# A nanobody against a Verrucomicrobiales endonuclease

A methionine on one helix of this endonuclease from Verrucomicrobiales offers a flexible, sulfur-containing side chain to the binder, a nanobody. Another methionine and a leucine flank it, and a strand runs nearby. The structures and binding effects described here, however plausible, are computed and have not been measured.

Target sequence: MLTPTDIAEYGERHVEKWLIEHGYRCYHHKQLHGSKDLEARSDENNLLIHVSASLEPRHAPDLTQTDHDSVCARAMMLGFDPWMAQVQVDRHGDLFGEIEWKKLK

Starting nanobody: QVQLVESGGGLVQAGGSLRLSCTASGRTSNVFSVAWFRQAPGKEREFLATVQLGSGYTYYMDSVKGRFTISRDKGKNTVYLQMDSLKPEDTAVYYCTALDTGEYYIAYWGQGTQVTVSS

Predicted structure:
């Protein structure tokens, strides 16, 4: 049985794999309060990505306004484009459907 | 550990100008960038502008672009926010934030300084 932590980690791995396959180098940002963002760098652009993951069939949650503003501020301070990746996994941690990408403003 | 102290807030008439200062102390060697935020009563904290300390690049939100200028004084570990053409809507507590990008990405916050713009 997947825990919430397992679901989050699988979601992050799927997003990281997608980014690497699309030409990005990825780095995890460690933060004191549990949230982890992915930094994705390429020759064309740099992204700061918040990953939201859920067990199918539940849709991955949207960011709260507070978390949205925090991700966007960090992105602006770093000079990166802020994004959210919403990911569903099955009971084995495999990707269910496609990753949903949302540019944050 | 980084400590930030904002200063320069106060009461000013609409159309006036004010310069805020943010002075950093402590272990500042990994501070990558400094930003200004504000928070008006009953509203969420709003990002305004940032400067990257190494490159000097700046970014401004549209709401303040052209009116506010962020700058730094390398010799004093100080970042400034010059606020011109102030409006009553700019009334808020203004905070500076430093982003440390060492082993952990850590944002440090000052205590804030009140800016009040009267009609």
């Amino acid at each position: 049985m997947l825990t919430p932590t397992d679901i989050a980690e699988y979601g992050e791995r799927h997003v990281e794999k997608w980014l690497i396959e699309h030409g990005y180098r990825c780095y995890h940002h460690k933060q004191l309060h549990g949230s982890k963002d992915l930094e994705a760098r390429s020759d064309e652009n740099n992204l700061l990505i918040h990953v939201s993951a859920s067990l199918e069939p539940r849709h991955a949650p949207d960011l709260t306004q507070t978390d949205h503003d925090s991700v966007c501020a960090r992105a602006m301070m770093l000079g990166f484009d802020p994004w959210m990746a919403q990911v569903q996994v099955d009971r084995h941690g495999d990707l269910f459907g496609e990753i949903e990408w949302k540019k944050l403003k | 550990q980084v400590q930030l102290v904002e200063s320069g807030g106060g009461l000013v008439q609409a159309g006036g100008s004010l310069r805020l200062s943010c002075t950093a102390s402590g272990r500042t060697s990994n501070v990558f960038s400094v930003a200004w935020f504000r928070q008006a009563p009953g509203k969420e904290r709003e990002f305004l502008a940032t400067v990257q300390l190494g490159s000097g690049y700046t970014y401004y939100m549209d709401s303040v672009k052209g009116r506010f200028t962020i700058s730094r004084d390398k010799g004093k570990n100080t970042v400034y926010l010059q606020m011109d053409s102030l409006k009553p809507e700019d009334t808020a507590v203004y905070y500076c934030t430093a982003l440390d990008t060492g082993e952990y990405y850590i944002a440090y916050w000052g205590q804030g300084t009140q800016v009040t713009v009267s009609s």

Numbering runs sequentially along each chain, without an antibody scheme. The target's helix presents A73, R74, M76, M77 and L78, and its strand carries H29, K30 and Q31, followed by L32. The nanobody meets them with its three variable loops (CDRs) and part of its framework. Each mutant is made from and compared with the best design so far, initially the starting nanobody. All substitutions are in the binder.

## S33Q, Y59N and I106L

In CDR1, S33 touches the target's M77 and hydrogen-bonds to its backbone. Y59 in CDR2 rests on target M76, and I106 in CDR3 on target L32. The predicted effect of these changes is a much looser hold. The mutant cannot be placed reliably, so its contacts are unknown. Asparagine may cover the methionine less well than a ring does.

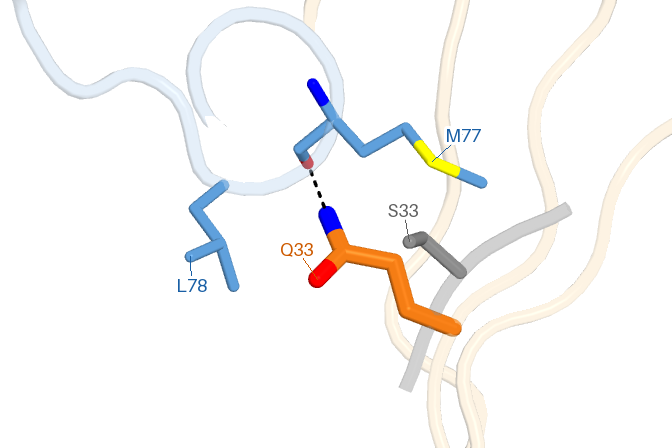
S33Q beside target M77 and L78, with the old side chain gray, the new one orange and target residues blue. In every panel, a dashed line is a polar contact in that particular model; the description keeps to bonds found in a majority of the models.

## F32Y, A35D and A98L

In CDR1, F32 lies against target L78 and A35 against M77, which A98 of CDR3 only grazes. The substitutions seem, in the model, to diminish affinity sharply. No dependable pose emerges. Aspartate is costly to strip of water beside a nonpolar methionine, although either larger side chain could also be responsible.

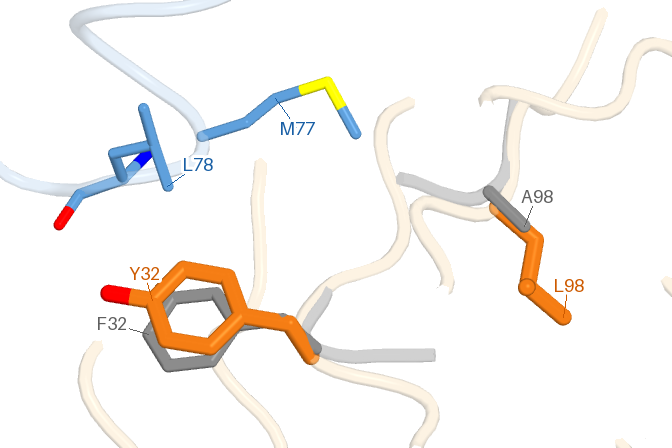
F32Y and A98L near target M77 and L78, overlaid on the earlier pose.

## T97R, Y104S and Y105V

Within CDR3, T97 brushes target M77 and Y104 lies along K30. Y105 touches the target's H29 and L78 and makes a backbone-to-backbone hydrogen bond with K30. There is reason to expect that this trio makes binding far weaker. The pose is uncertain. Valine retains the backbone bonding groups but probably cannot span strand and helix as tyrosine does.

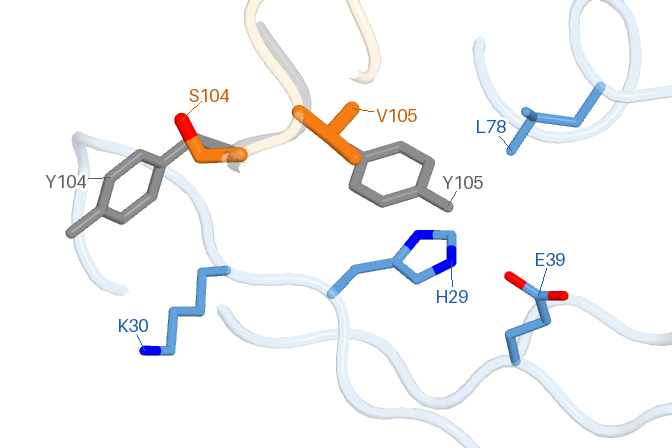
Y105V and Y104S near target H29, K30 and L78, overlaid on the earlier pose.

## Y59D, L99F and Y105G

Y59 covers target M76, L99 in CDR3 meets M77 and L78, and Y105 links the target's strand to its helix. The computed hold becomes much looser, with no settled arrangement. Glycine removes a side chain and frees the backbone, which may unsettle the pairing with target K30.

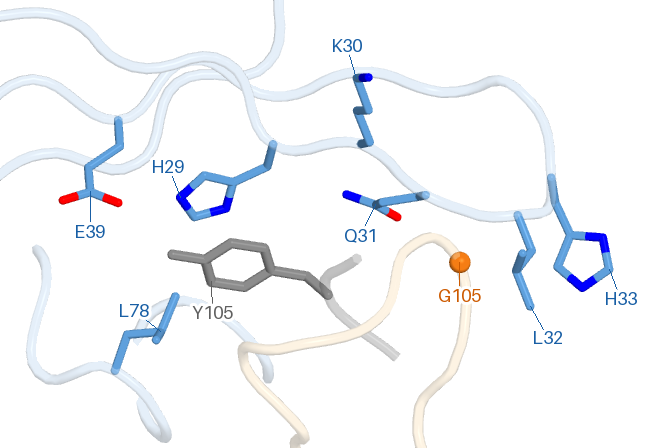
Y105G near target H29, K30 and L78, overlaid on the earlier pose.

## S33T and Y104R

S33 bonds to the backbone of target M77, while Y104 leans on K30. The pair appears to reduce predicted affinity greatly. Without a trustworthy pose the cause is open: arginine brings positive charge toward a lysine, and threonine adds a branch close to the helix.

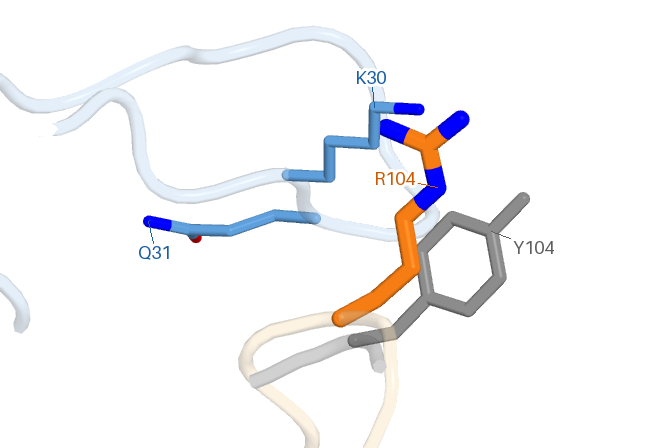
Y104R near target K30 and Q31, overlaid on the earlier pose.

## F32W, Y59S and Y104V

The aromatic residues F32, Y59 and Y104 contact target L78, M76 and K30, respectively. Binding can be expected to become far weaker. The mutant finds no clear position, perhaps because serine and valine give up surface that a larger ring elsewhere cannot restore.

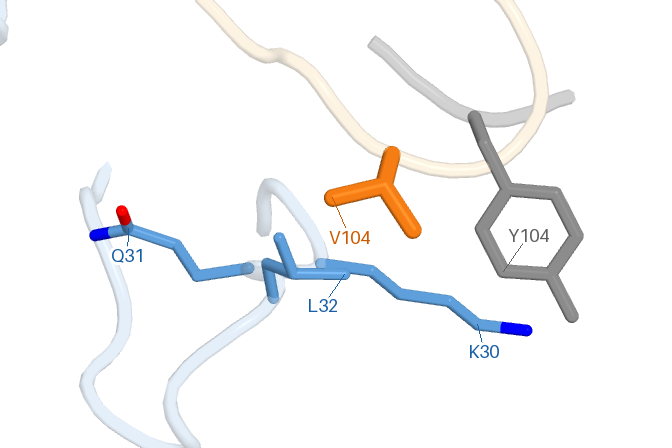
Y104V near target K30, Q31 and L32.

## S33R, L99V and Y104N

S33 and L99 both meet target M77, L99 also reaches L78, and Y104 flanks K30. The modelled effect is a much looser grip, and the new contacts are unresolved. Arginine plausibly suits this nonpolar patch poorly, while the other replacements shorten the binder's reach.

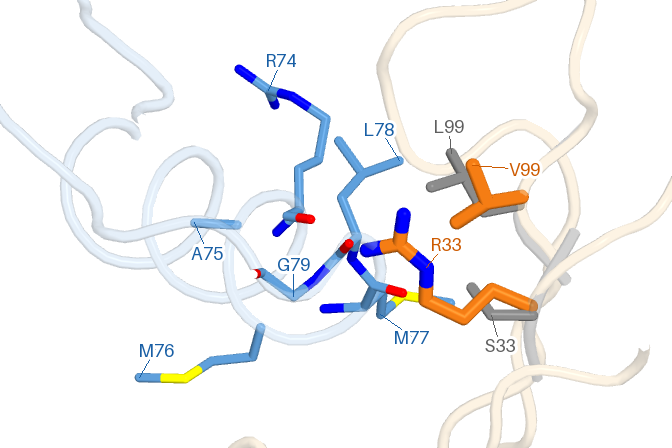
S33R and L99V near target M77 and L78, overlaid on the earlier pose.

## V34D, Y105Q and I106F

V34 in CDR1 makes marginal contact with target M77. Y105 touches H29, K30 and L78 of the target, and I106 its L32. These substitutions seem to lower computed affinity severely. No reliable complex results. Besides the lost tyrosine, the aspartate is suspect, since this position usually faces a nanobody's core.

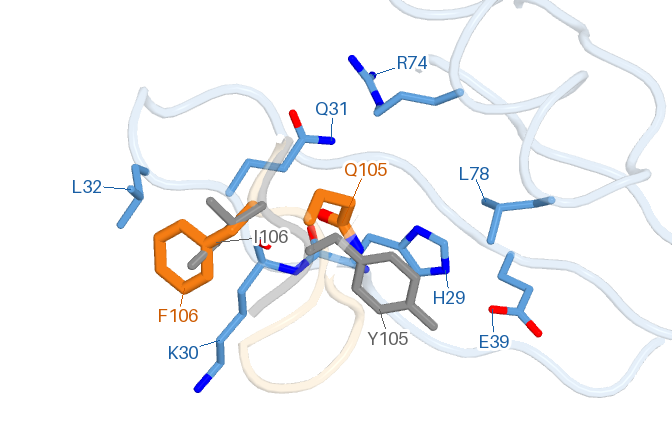
Y105Q and I106F near target H29, K30, L32 and L78, overlaid on the earlier pose.

## S33T, Y59F and Y104L

S33, Y59 and Y104 engage target M77, M76 and K30, in that order. There are grounds to expect far weaker binding. The pose is again indeterminate, although the chemistry changes modestly. Leucine may be a poor stand-in for a flat ring along the lysine's hydrocarbon stem, but the other substitutions cannot be excluded.

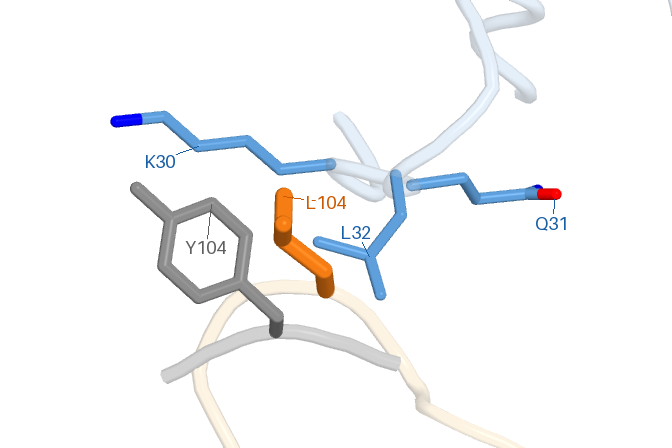
Y104L near target K30, Q31 and L32, overlaid on the earlier pose.

## S33A, T101D and Y104V

S33 bonds to target M77, T101 in CDR3 skims L78, and Y104 lies against K30. The predicted hold is much looser, with no credible placement. The lost ring and a new charge near the target's leucine are both possible causes, so the result says little about alanine itself.

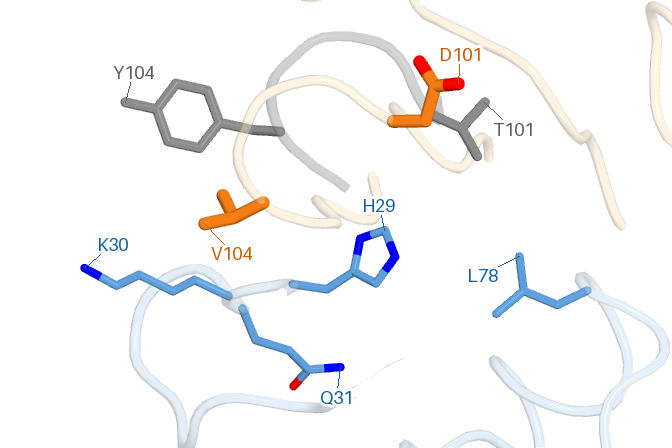
Y104V and T101D near target H29, K30 and L78.

## A98V and Y105S

A98 sits at the fringe of target M77, and Y105 bridges the target's strand and L78. The pair seems to diminish affinity in the prediction. The decline is milder than the preceding ones, though the pose remains doubtful. Serine is presumably too short to form the bridge.

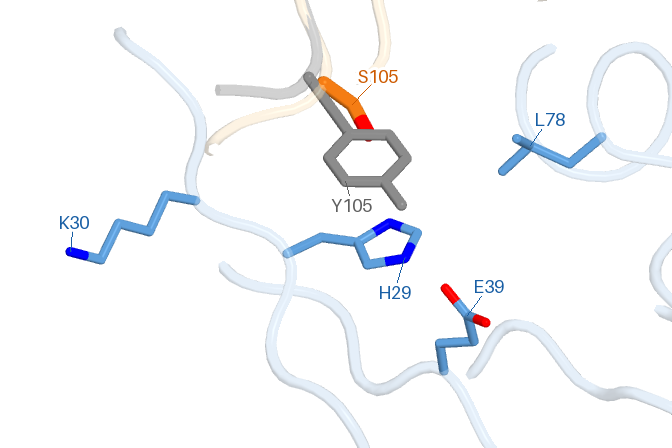
Y105S near target H29, K30 and L78, overlaid on the earlier pose.

## F32L, Y59L and I106M

F32, Y59 and I106 rest on the target's L78, M76 and L32, respectively. Much weaker binding is to be expected. No pose is well supported even though every replacement is hydrophobic, which suggests that shape matters as well as nonpolar character.

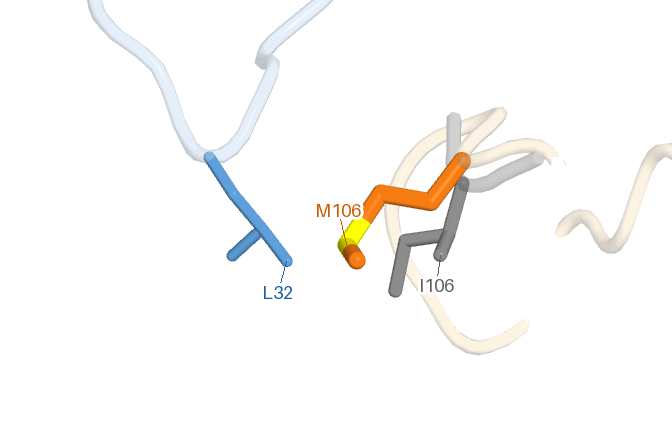
I106M beside target L32, overlaid on the earlier pose.

## T58R, T101V and Y104D

T58 in CDR2 has no persistent contact, T101 grazes target L78, and Y104 adjoins K30. The computed hold loosens greatly, and the mutant's position is unclear. Aspartate could in principle pair with the target's lysine, but any such attraction apparently fails to offset the combined changes.

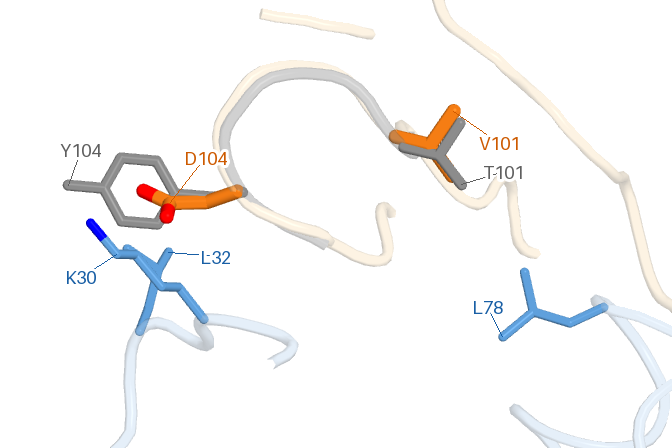
Y104D and T101V near target K30, L32 and L78, overlaid on the earlier pose.

## S33L and A107V

S33 touches target M77 and bonds to its backbone, whereas A107 in CDR3 makes no lasting contact. The substitutions seem to enhance predicted affinity greatly, and this mutant becomes the best design so far.

The binder's L33 now lies against target M77 and L78, and V107 reaches R74 and M77. Framework residues F37 and F47 also close on M77, and binder T50 bonds to its backbone in place of the serine. The binder's Q52 loses its bond to target L78, L99 its contact with M77, and Y105 its contact with L78. Fuller nonpolar enclosure of the methionine is a likely explanation, though neither substitution can be credited alone.

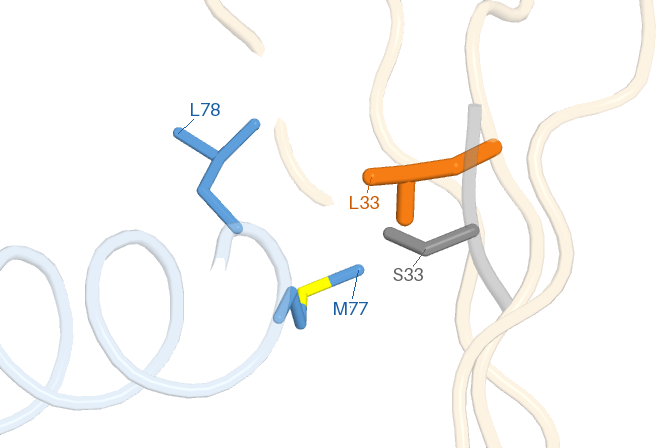
S33L beside target M77 and L78.

## L33A, G56T and E103I

The binder's L33 contacts target M77 and L78. G56 in CDR2 has no regular partner, and E103 in CDR3 just reaches target K30. There is reason to expect that these substitutions make binding stronger. The mutant becomes the best design so far, retaining V107.

A33 keeps the contact with target M77, T56 stays clear of the target, and I103 still only brushes K30. Elsewhere, binder R45 meets target D69, Y57 meets G79, and Q52 takes over from T50 in bonding to the M77 backbone. Binder F37 and F47 withdraw from M77. The smaller alanine may let the helix settle differently, but the substituted residues' own contacts do not explain the gain.

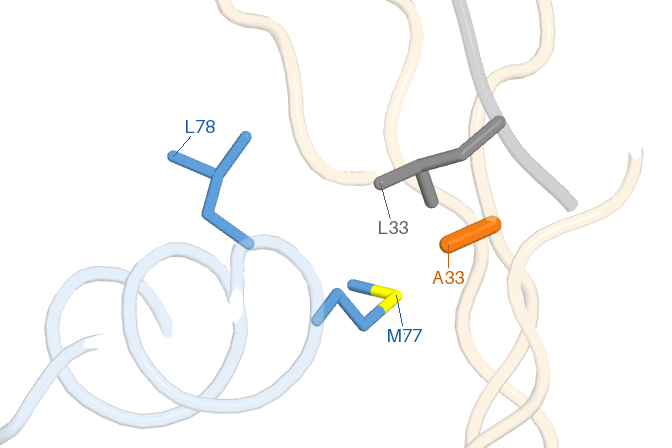
L33A beside target M77 and L78.

## F32S, Y104N and Y105R

F32 rests on target L78, and Y104 now spans the target's K30, Q31 and L32. Y105 touches target H29 and L78, with backbone hydrogen bonds to K30 and R74. The predicted effect is a far looser hold. No convincing pose remains, probably because polar side chains replace so much aromatic surface.

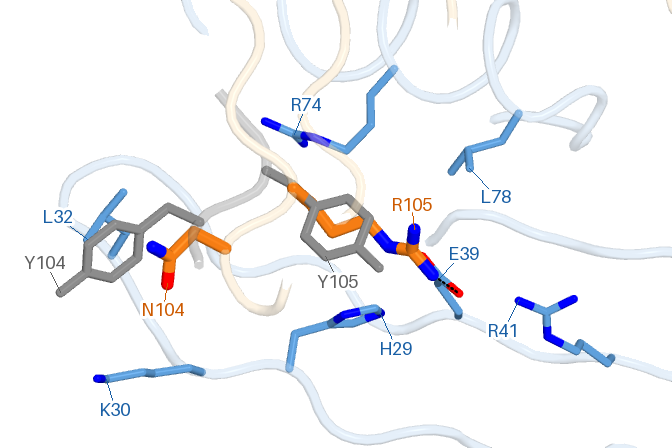
Y105R and Y104N near target H29, K30, R74 and L78.

## A33I, A35S and Y105N

A33 and A35 both touch target M77, while Y105 joins the target's strand to R74 and L78. This set seems to diminish modelled affinity steeply, leaving the contacts undefined. Loss of the tyrosine is a plausible cause. Bulk alone at binder position 33 is less persuasive, since leucine was accommodated there.

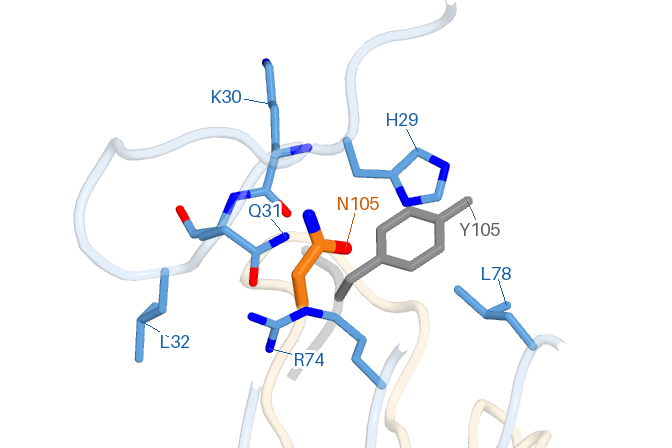
Y105N near target H29, K30, R74 and L78, overlaid on the earlier pose.

## The resulting design

The best design overall carries S33A, G56T, E103I and A107V relative to the start. It is predicted to bind far more strongly, and its interface is modelled with confidence.

Final nanobody: QVQLVESGGGLVQAGGSLRLSCTASGRTSNVFAVAWFRQAPGKEREFLATVQLGSTYTYYMDSVKGRFTISRDKGKNTVYLQMDSLKPEDTAVYYCTALDTGIYYIVYWGQGTQVTVSS

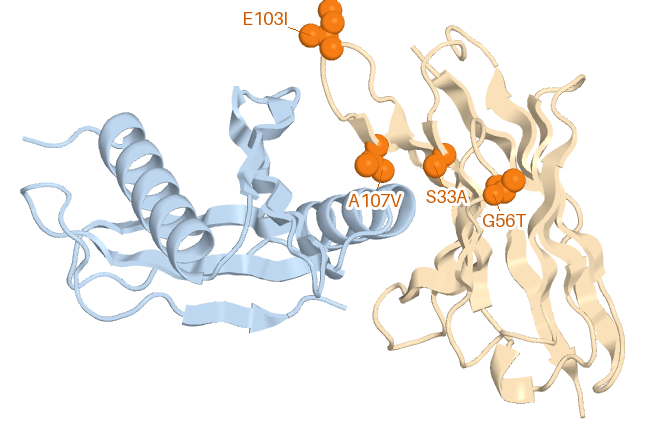
The final complex, with the target pale blue, the binder pale orange and side chains that differ from the start as orange spheres.

## What this target asks of a binder

The predictions favor a largely nonpolar cradle for target M77, formed by binder A33, A35, T50, T97, L99 and V107, with Q52 bonding to the methionine's backbone. Position 33 accepts leucine or alanine alongside V107 and needs no hydroxyl.

They also favor aromatic side chains around that cradle: binder F32 on target L78, F47 and Y59 on M76, Y104 along the strand, and Y105 between strand and helix. The framework extends the interface, with R45 forming a salt bridge to target D69 and W109 hydrogen-bonding to S70.

The changes to avoid are replacing F32, Y59, Y104 or Y105 and introducing charge beside the target's M77 and L78. Every mutant that does so has weaker predicted binding. Because substitutions always came in groups, these preferences are inferred from recurring patterns, and no single residue is shown to be indispensable.